Mutations in a minibinder against a bacterial YhbY family RNA-binding protein

Target, the YhbY family protein: MGLQGYQRKFLRGLAHELRPVIQIGESGVSAGVVRALDTALGDHELVKVRLREPKDKKARAQQLADVSRAELCGLVGHTVILYRRRPKSPKIKLPVR

Starting minibinder, 63 residues: SDAEAIIALFDRFQELYEAGASKRALRRIIRRLERLGKRSPRARRLFENKSRDFARELREVMQ

Predicted complex (target, then binder):
């Protein structure tokens, strides 16, 4: 079940205070990046990823969401906001309306 | 609040930047953001974090 719009907006609000956990250069999304992203999402649920020199930042943002099985919450400037709920012990309590 | 104003101005910056607004218009928003960022430690931190999100865009506009 995907995120509702108000939930995505809530997550973007929390993200204002975050710093990027990973930077991705022109060489793209390596296996090492995927592993680091998976770990960060498991630790924090909500993470920022900085894109340094993307050829297509929207495509890269969707690629990152796909490979990490995360929800794409936003692309702000050249920063991607990703969310993946922890299945057994969620840290972030999403609003329900 | 100062935080809400900073967030709203960065949202406007992104909208105008993607729409191809002039550097003059974009710099005007940046000047307002810089002034707001000086009003408190929290405002400064938020301004710095959001500026990191837009680092590439800000470098381009301030050239």
């Amino acid at each position: 079940m995907g995120l509702q719009g108000y939930q995505r907006k809530f997550l973007r609000g929390l993200a204002h205070e975050l710093r990027p956990v990973i930077q991705i250069g022109e060489s793209g999304v390596s296996a090492g990046v995927v592993r680091a992203l998976d770990t960060a999402l498991g630790d924090h649920e909500l993470v920022k990823v900085r894109l340094r020199e993307p050829k297509d930042k929207k495509a890269r943002a969707q690629q990152l969401a796909d490979v990490s099985r995360a929800e794409l919450c936003g692309l702000v400037g050249h920063t991607v906001i990703l969310y993946r709920r922890r299945p057994k012990s969620p840290k972030i309590k999403l609003p329900v309306r | 609040s100062d935080a809400e104003a900073i967030i709203a101005l960065f949202d406007r910056f992104q909208e105008l930047y993607e729409a191809g607004a002039s550097k003059r218009a974009l710099r005007r928003i940046i000047r307002r953001l810089e002034r707001l960022g000086k009003r408190s430690p929290r405002a400064r931190r938020l301004f710095e974090n959001k500026s990191r999100d837009f680092a590439r865009e800000l470098r381009e506009v301030m050239q």

The site on the target comprises helical His16, Glu17 and Lys57, strand residues Lys48, Arg50, Leu51, Leu75, Val76 and Thr79, and the loop segments Leu18–Pro20, Arg52–Pro54 and Gly77–His78. The starting binder meets it mainly through helix 3, with Ile7 and Gln14 contributing from helix 1. All structures and effects described here are predicted, and none is measured. Each step mutates the parent sequence, meaning the best binder design so far.

1. The mutations p.Ile7Asn, p.Lys50Ser and p.Asp53Tyr come together. Binder Ile7 and Lys50 touch target His16, while binder Asp53 forms a salt bridge with target Lys48, rests on Val76 and Thr79, and hydrogen-bonds to Thr79 and, backbone to backbone, His78. The binder is now predicted to bind far less readily. No reliable pose emerges. Losing the aspartate's polar network is a plausible cause, but the mutations are not separated.

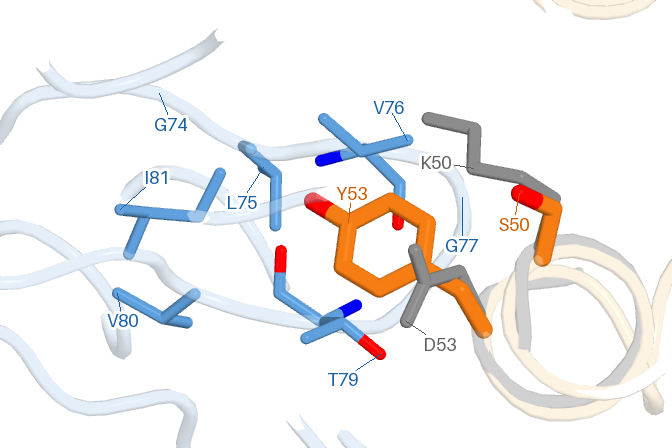
p.Asp53Tyr and p.Lys50Ser overlaid on the parent pose near target Gly74–Gly77 and Thr79–Ile81, with old side chains gray, new ones orange and target residues blue. Only one of the repeated predictions is pictured each time, with dashes for its possible hydrogen bonds; the description keeps to bonds found in a majority of the models.

2. In helix 3, p.Arg56Ile replaces an arginine that lies against target His78 and hydrogen-bonds to it. The variant performs better than the parent sequence in prediction and is carried forward. Ile56 gives up the hydrogen bond but contacts target Arg52 and Pro54 as well as His78. A branched hydrocarbon probably suits this surface of rings and methylene groups, and it puts no positive charge beside the target arginine.

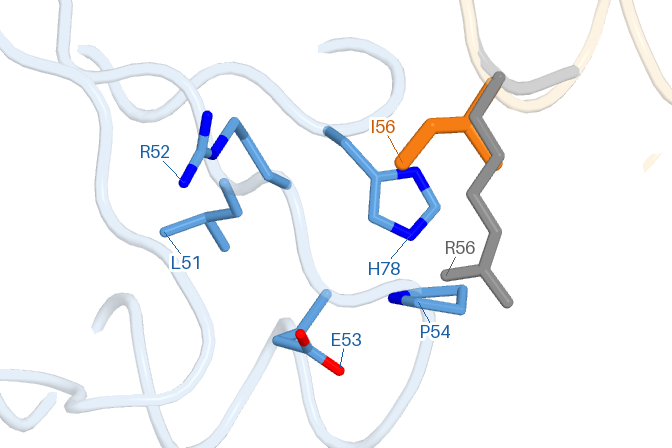
p.Arg56Ile with target Leu51–Pro54 and His78.

3. The mutation p.Arg52Val removes a helix 3 arginine that touches target Pro20 and lies near the like charges of target Arg19 and Arg50. It makes the binder bind better in the model, and it is retained. Val52 rests on target Arg19 and Pro20, and binder Asn49 gains a hydrogen bond to Arg19. The likely benefit is less repulsion with nonpolar contact preserved.

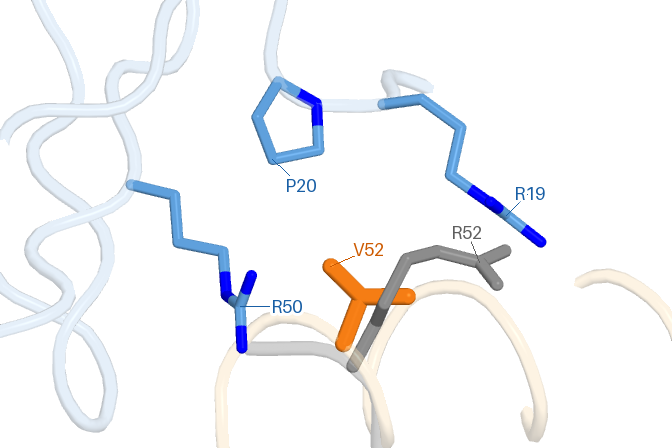
p.Arg52Val with target Arg19, Pro20 and Arg50.

4. This step combines p.Ile6Val in helix 1 with p.Ala25Arg and p.Leu33Ala in helix 2, all at positions without persistent target contact. Predicted affinity stands above that of the parent sequence, and all three are kept. The new residues also stay clear of the target, so contacts do not explain the gain, and no single mutation can be credited.

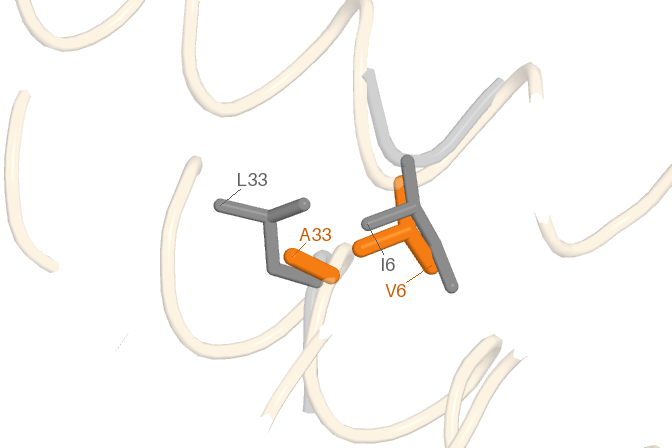
p.Ile6Val and p.Leu33Ala, with no target residue near enough to draw.

5. Next come p.Ile7Leu, p.Val52Ser and p.Glu57Tyr. Binder Ile7 touches target His16, and binder Val52 touches target Pro20. In helix 3, binder Glu57 forms a salt bridge with target Lys57, lies on Gly77 and hydrogen-bonds to His78. The binder is now expected to bind much less readily, and the parent sequence stays. Leu7 still meets target His16, Ser52 hydrogen-bonds to target Arg50, and Tyr57 touches target Pro54 and Gly77 and hydrogen-bonds to Lys57. New backbone hydrogen bonds to target His78 also appear, but may not offset the lost salt bridge and valine packing.

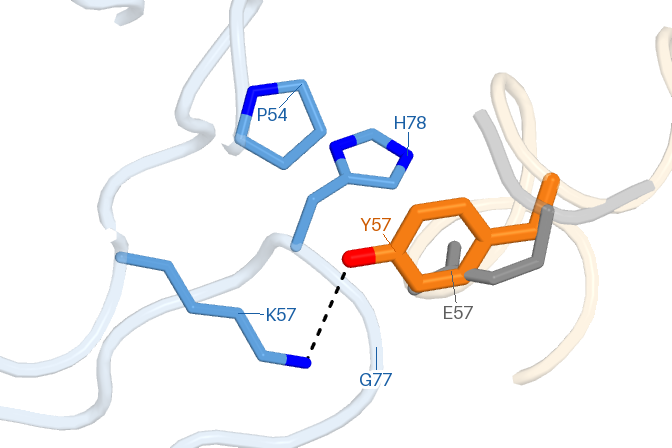
p.Glu57Tyr with target Pro54, Lys57, Gly77 and His78.

6. The mutation p.Glu48Asn neutralizes a helix 3 residue that forms a salt bridge with target Arg19. The modelled variant performs on par with the parent sequence and is not adopted. Asn48 only grazes Arg19, suggesting that this ion pair adds little.

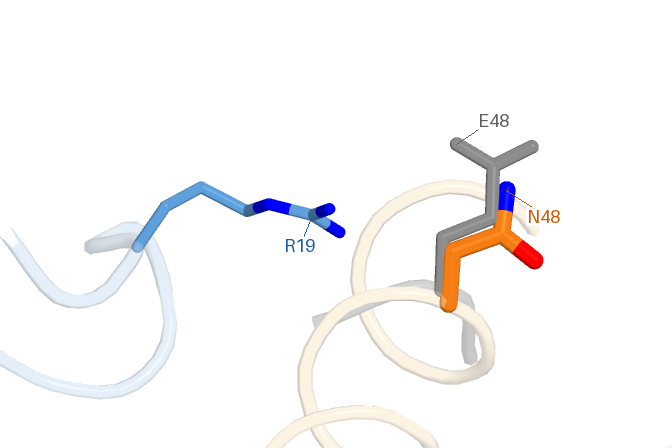
p.Glu48Asn with target Arg19.

7. Helix 3 receives p.Arg42Ala, p.Asp53Glu and p.Ala55Gly. Binder Arg42 pairs with target Glu17, binder Asp53 holds its network around target Lys48 and Thr79, and binder Ala55 brushes target Arg50. The set makes predicted binding far worse and is discarded. Ala42 and Gly55 have no lasting contact, while Glu53 keeps the aspartate's contacts except the Thr79 hydrogen bond. That loss, the missing ion pair and glycine's tendency to loosen helices could each contribute.

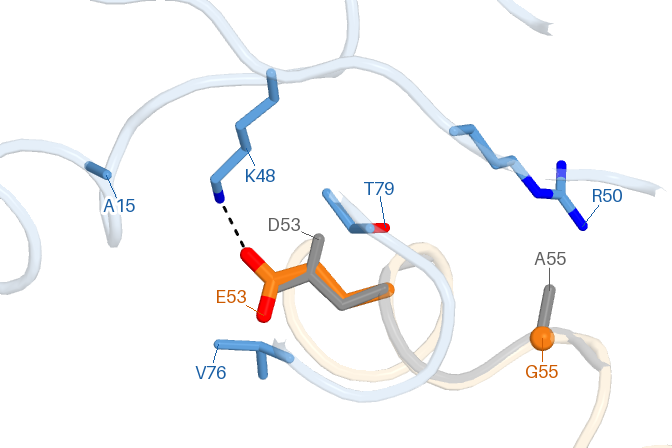
p.Asp53Glu and p.Ala55Gly with target Ala15, Lys48, Arg50, Val76 and Thr79.

8. The mutation p.Leu46Phe enlarges a helix 3 side chain lying against target His16 and Glu17. Computed affinity stands about level with that of the parent sequence, which remains in place. Phe46 covers the same residues, although binder Lys50 loses its hydrogen bond to His16. The position appears to tolerate a larger nonpolar group without profiting from it.

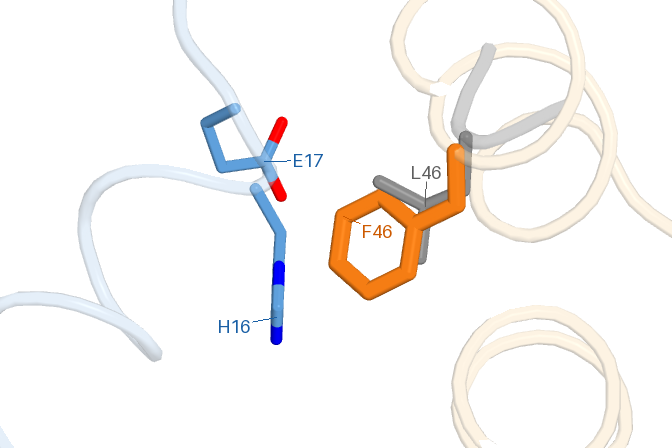
p.Leu46Phe with target His16 and Glu17.

9. With p.Glu57Gln, an amide replaces the carboxylate of the residue that pairs with target Lys57 and contacts Gly77 and His78. The binder is now predicted to bind far less readily, and the mutation is dropped. The variant cannot be placed on the target with confidence. Because glutamine is nearly the same size as glutamate, the negative charge is probably what matters.

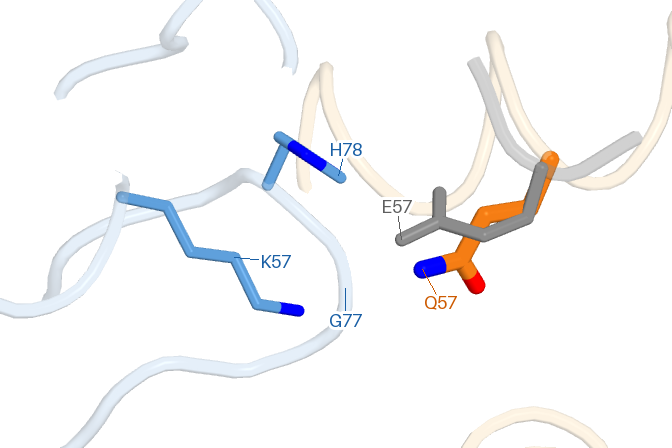
p.Glu57Gln overlaid on the parent pose, with target Lys57, Gly77 and His78.

10. The mutation p.Ala55Phe adds a ring where binder Ala55 scarcely reaches target Arg50. In prediction, the variant performs much like the parent sequence and is not kept. Phe55 lies against target Arg50 and Arg52, but the added contact brings no evident advantage.

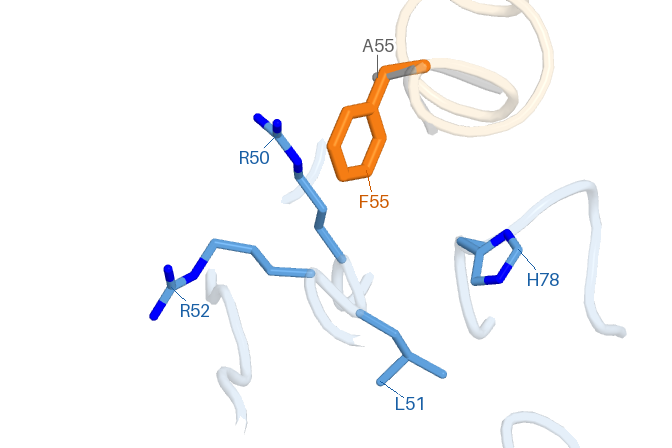
p.Ala55Phe with target Arg50, Leu51, Arg52 and His78.

11. In p.Asp53Val, a nonpolar side chain replaces the aspartate that engages target Lys48, Val76, His78 and Thr79. This makes the binder bind far worse in the model, so the parent sequence stands. No dependable pose is found. Valine's side chain can neither pair with Lys48 nor hydrogen-bond to Thr79, which likely explains the decline.

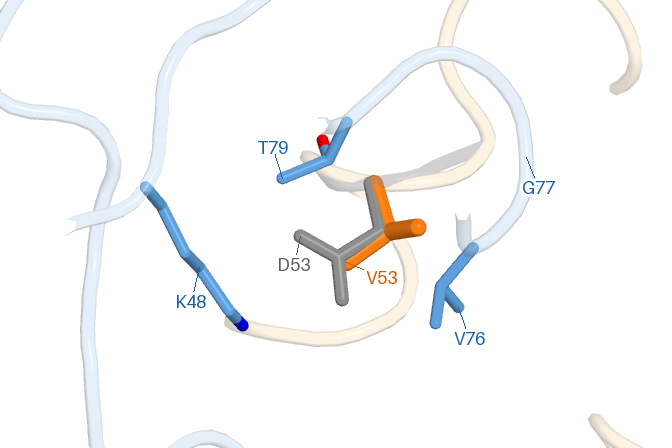
p.Asp53Val overlaid on the parent pose, with target Lys48, Val76, Gly77 and Thr79.

12. The mutation p.Ala55Val modestly enlarges the alanine at the edge of target Arg50. Expected affinity is roughly level with that of the parent sequence, which is retained. Val55 likewise makes only glancing contact, consistent with a peripheral position.

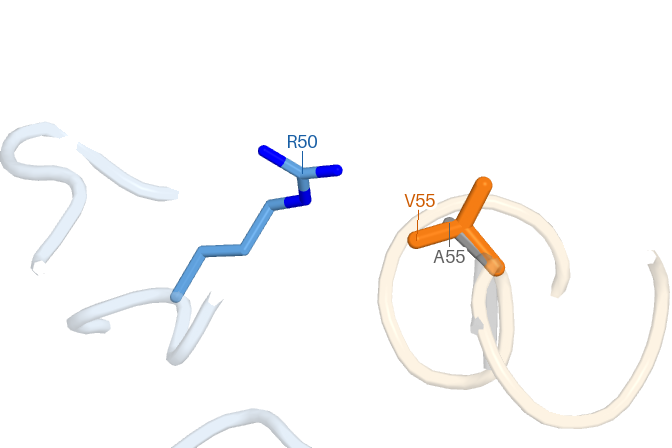
p.Ala55Val with target Arg50.

13. On its own, p.Asp53Glu adds a methylene group to the side chain that pairs with target Lys48 and hydrogen-bonds to Thr79. The binder is now computed to bind much less readily, and the mutation is set aside. Glu53 preserves the salt bridge, the contact with target Val76 and Thr79 and the backbone bond to His78, but loses the Thr79 hydrogen bond. Charge alone thus seems insufficient without aspartate's shorter reach. This mutation could also account for the result of step 7.

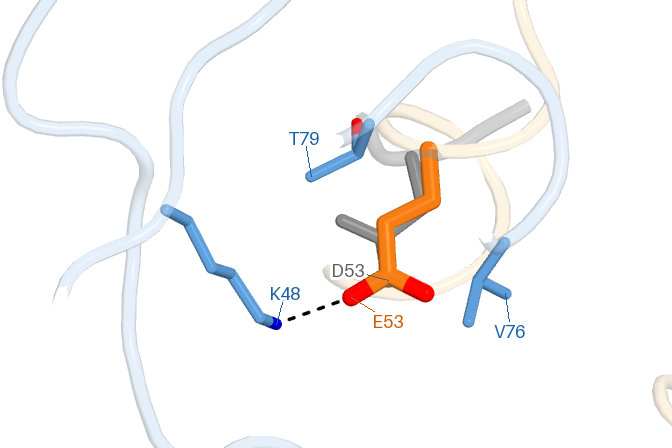
p.Asp53Glu with target Lys48, Val76 and Thr79.

14. The mutation p.Ser51Ala removes a hydroxyl from a helix 3 residue with no sustained target contact. The variant is predicted to perform on par with the parent sequence and is not taken up. Ala51 also stays off the target, so the hydroxyl appears dispensable.

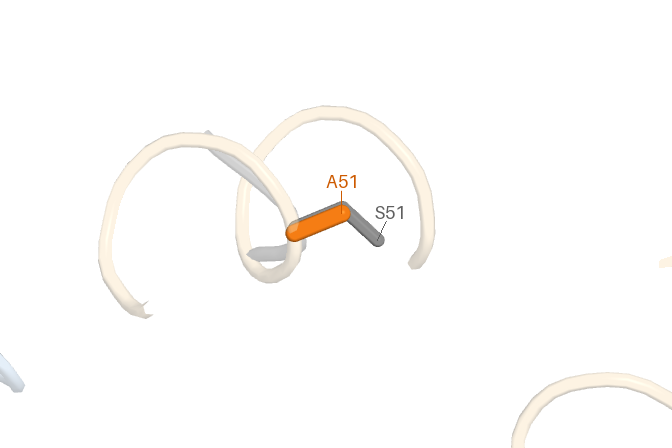
p.Ser51Ala, with no target residue within drawing range.

15. With p.Leu46Lys, a charged side chain replaces the leucine resting on target His16 and Glu17. The change makes modelled binding far worse and is rejected. Lys46 still touches His16 and forms a salt bridge with Glu17, while binder Lys50 loses its hydrogen bond to His16. Phenylalanine costs the same bond without a clear penalty, so reduced nonpolar packing is the likelier cause.

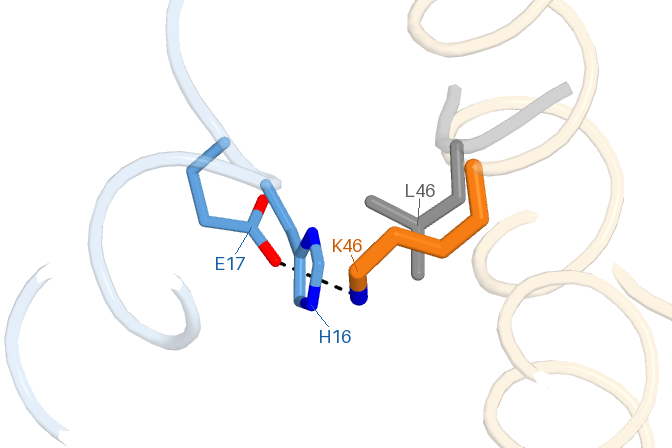
p.Leu46Lys with target His16 and Glu17.

16. The mutation p.Glu48Asp shortens the acid paired with target Arg19. Predicted affinity stands about level with that of the parent sequence, which is unchanged. Asp48 hardly reaches Arg19, again implying that this salt bridge is optional.

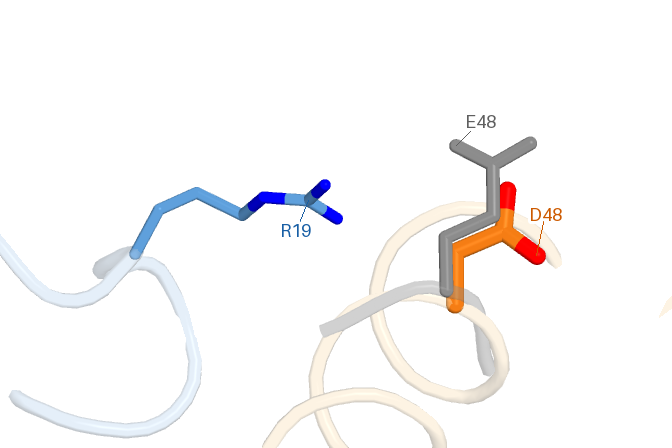
p.Glu48Asp with target Arg19.

17. This step joins p.Gln14Asn, p.Leu46Tyr and p.Glu57Arg. The original residues respectively hydrogen-bond to the backbone of target Gly77, cover target His16 and Glu17, and pair with target Lys57. The binder is now expected to bind far less readily, and the set is dropped. Its pose is uncertain. Placing arginine opposite Lys57 probably creates repulsion, although the other mutations may contribute.

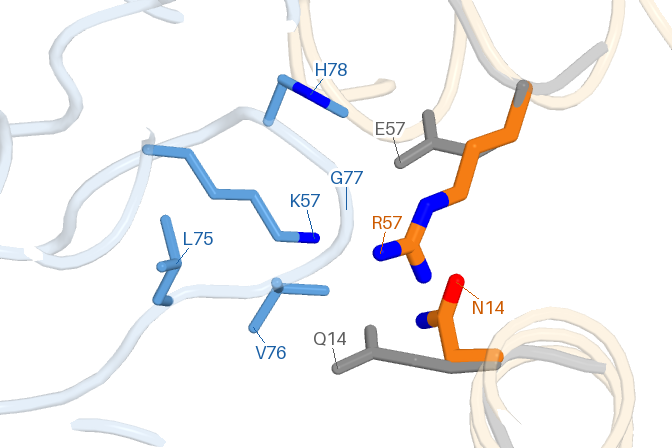
p.Glu57Arg and p.Gln14Asn overlaid on the parent pose, with target Lys57 and Leu75–His78.

18. Helix 3 receives p.Lys50Asn, p.Val52Glu and p.Ile56Pro. The original residues respectively hydrogen-bond to target His16, touch target Pro20, and lie against target Arg52, Pro54 and His78. The modelled variant performs far worse than the parent sequence and is not retained. Asn50 only skims His16 and Pro56 touches just His78, while Glu52 gains a salt bridge and a backbone hydrogen bond with target Arg50. Lost packing and helix distortion by proline are plausible causes that this step cannot separate.

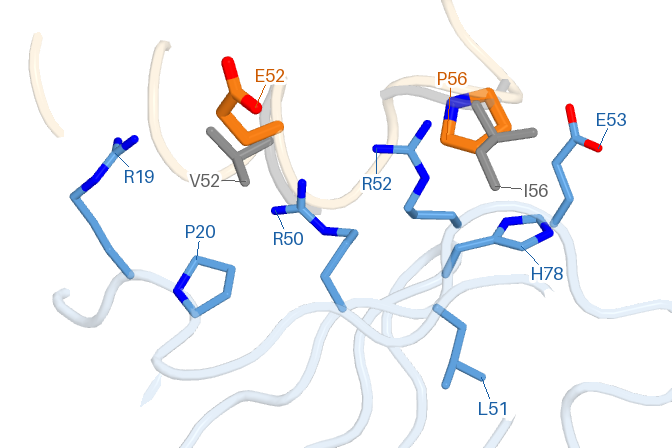
p.Ile56Pro and p.Val52Glu with target Arg19, Pro20, Arg50–Glu53 and His78.

The best design overall is that of step 4, carrying p.Ile6Val, p.Ala25Arg, p.Leu33Ala, p.Arg52Val and p.Arg56Ile. It is predicted to bind far better than the starting design, and its interface is modelled with confidence.

Final sequence: SDAEAVIALFDRFQELYEAGASKRRLRRIIRRAERLGKRSPRARRLFENKSVDFAIELREVMQ

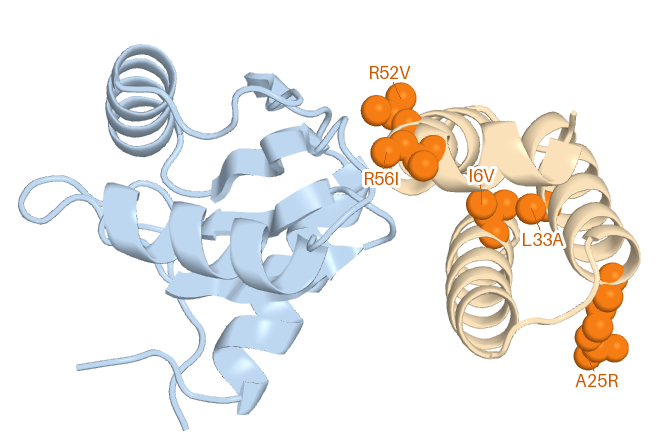
The final complex, with the target pale blue, the binder pale orange and side chains that differ from the start as orange spheres.

Against this target, the predictions favor a helix anchored by binder Asp53, facing target Lys48 and Thr79, and binder Glu57, facing target Lys57 and His78. Around these acids they favor nonpolar binder side chains: leucine or phenylalanine at 46 against target His16 and Glu17, valine at 52 against target Pro20, and isoleucine at 56 against target Arg52, Pro54 and His78. Binder Phe54 covers target Val76 and Gly77 but is untested, while binder positions 48, 51 and 55 tolerate the substitutions tried. The predictions disfavor lengthening or replacing Asp53, neutralizing Glu57, placing lysine at 46, and keeping arginine at 52 or 56 near the target's own arginines.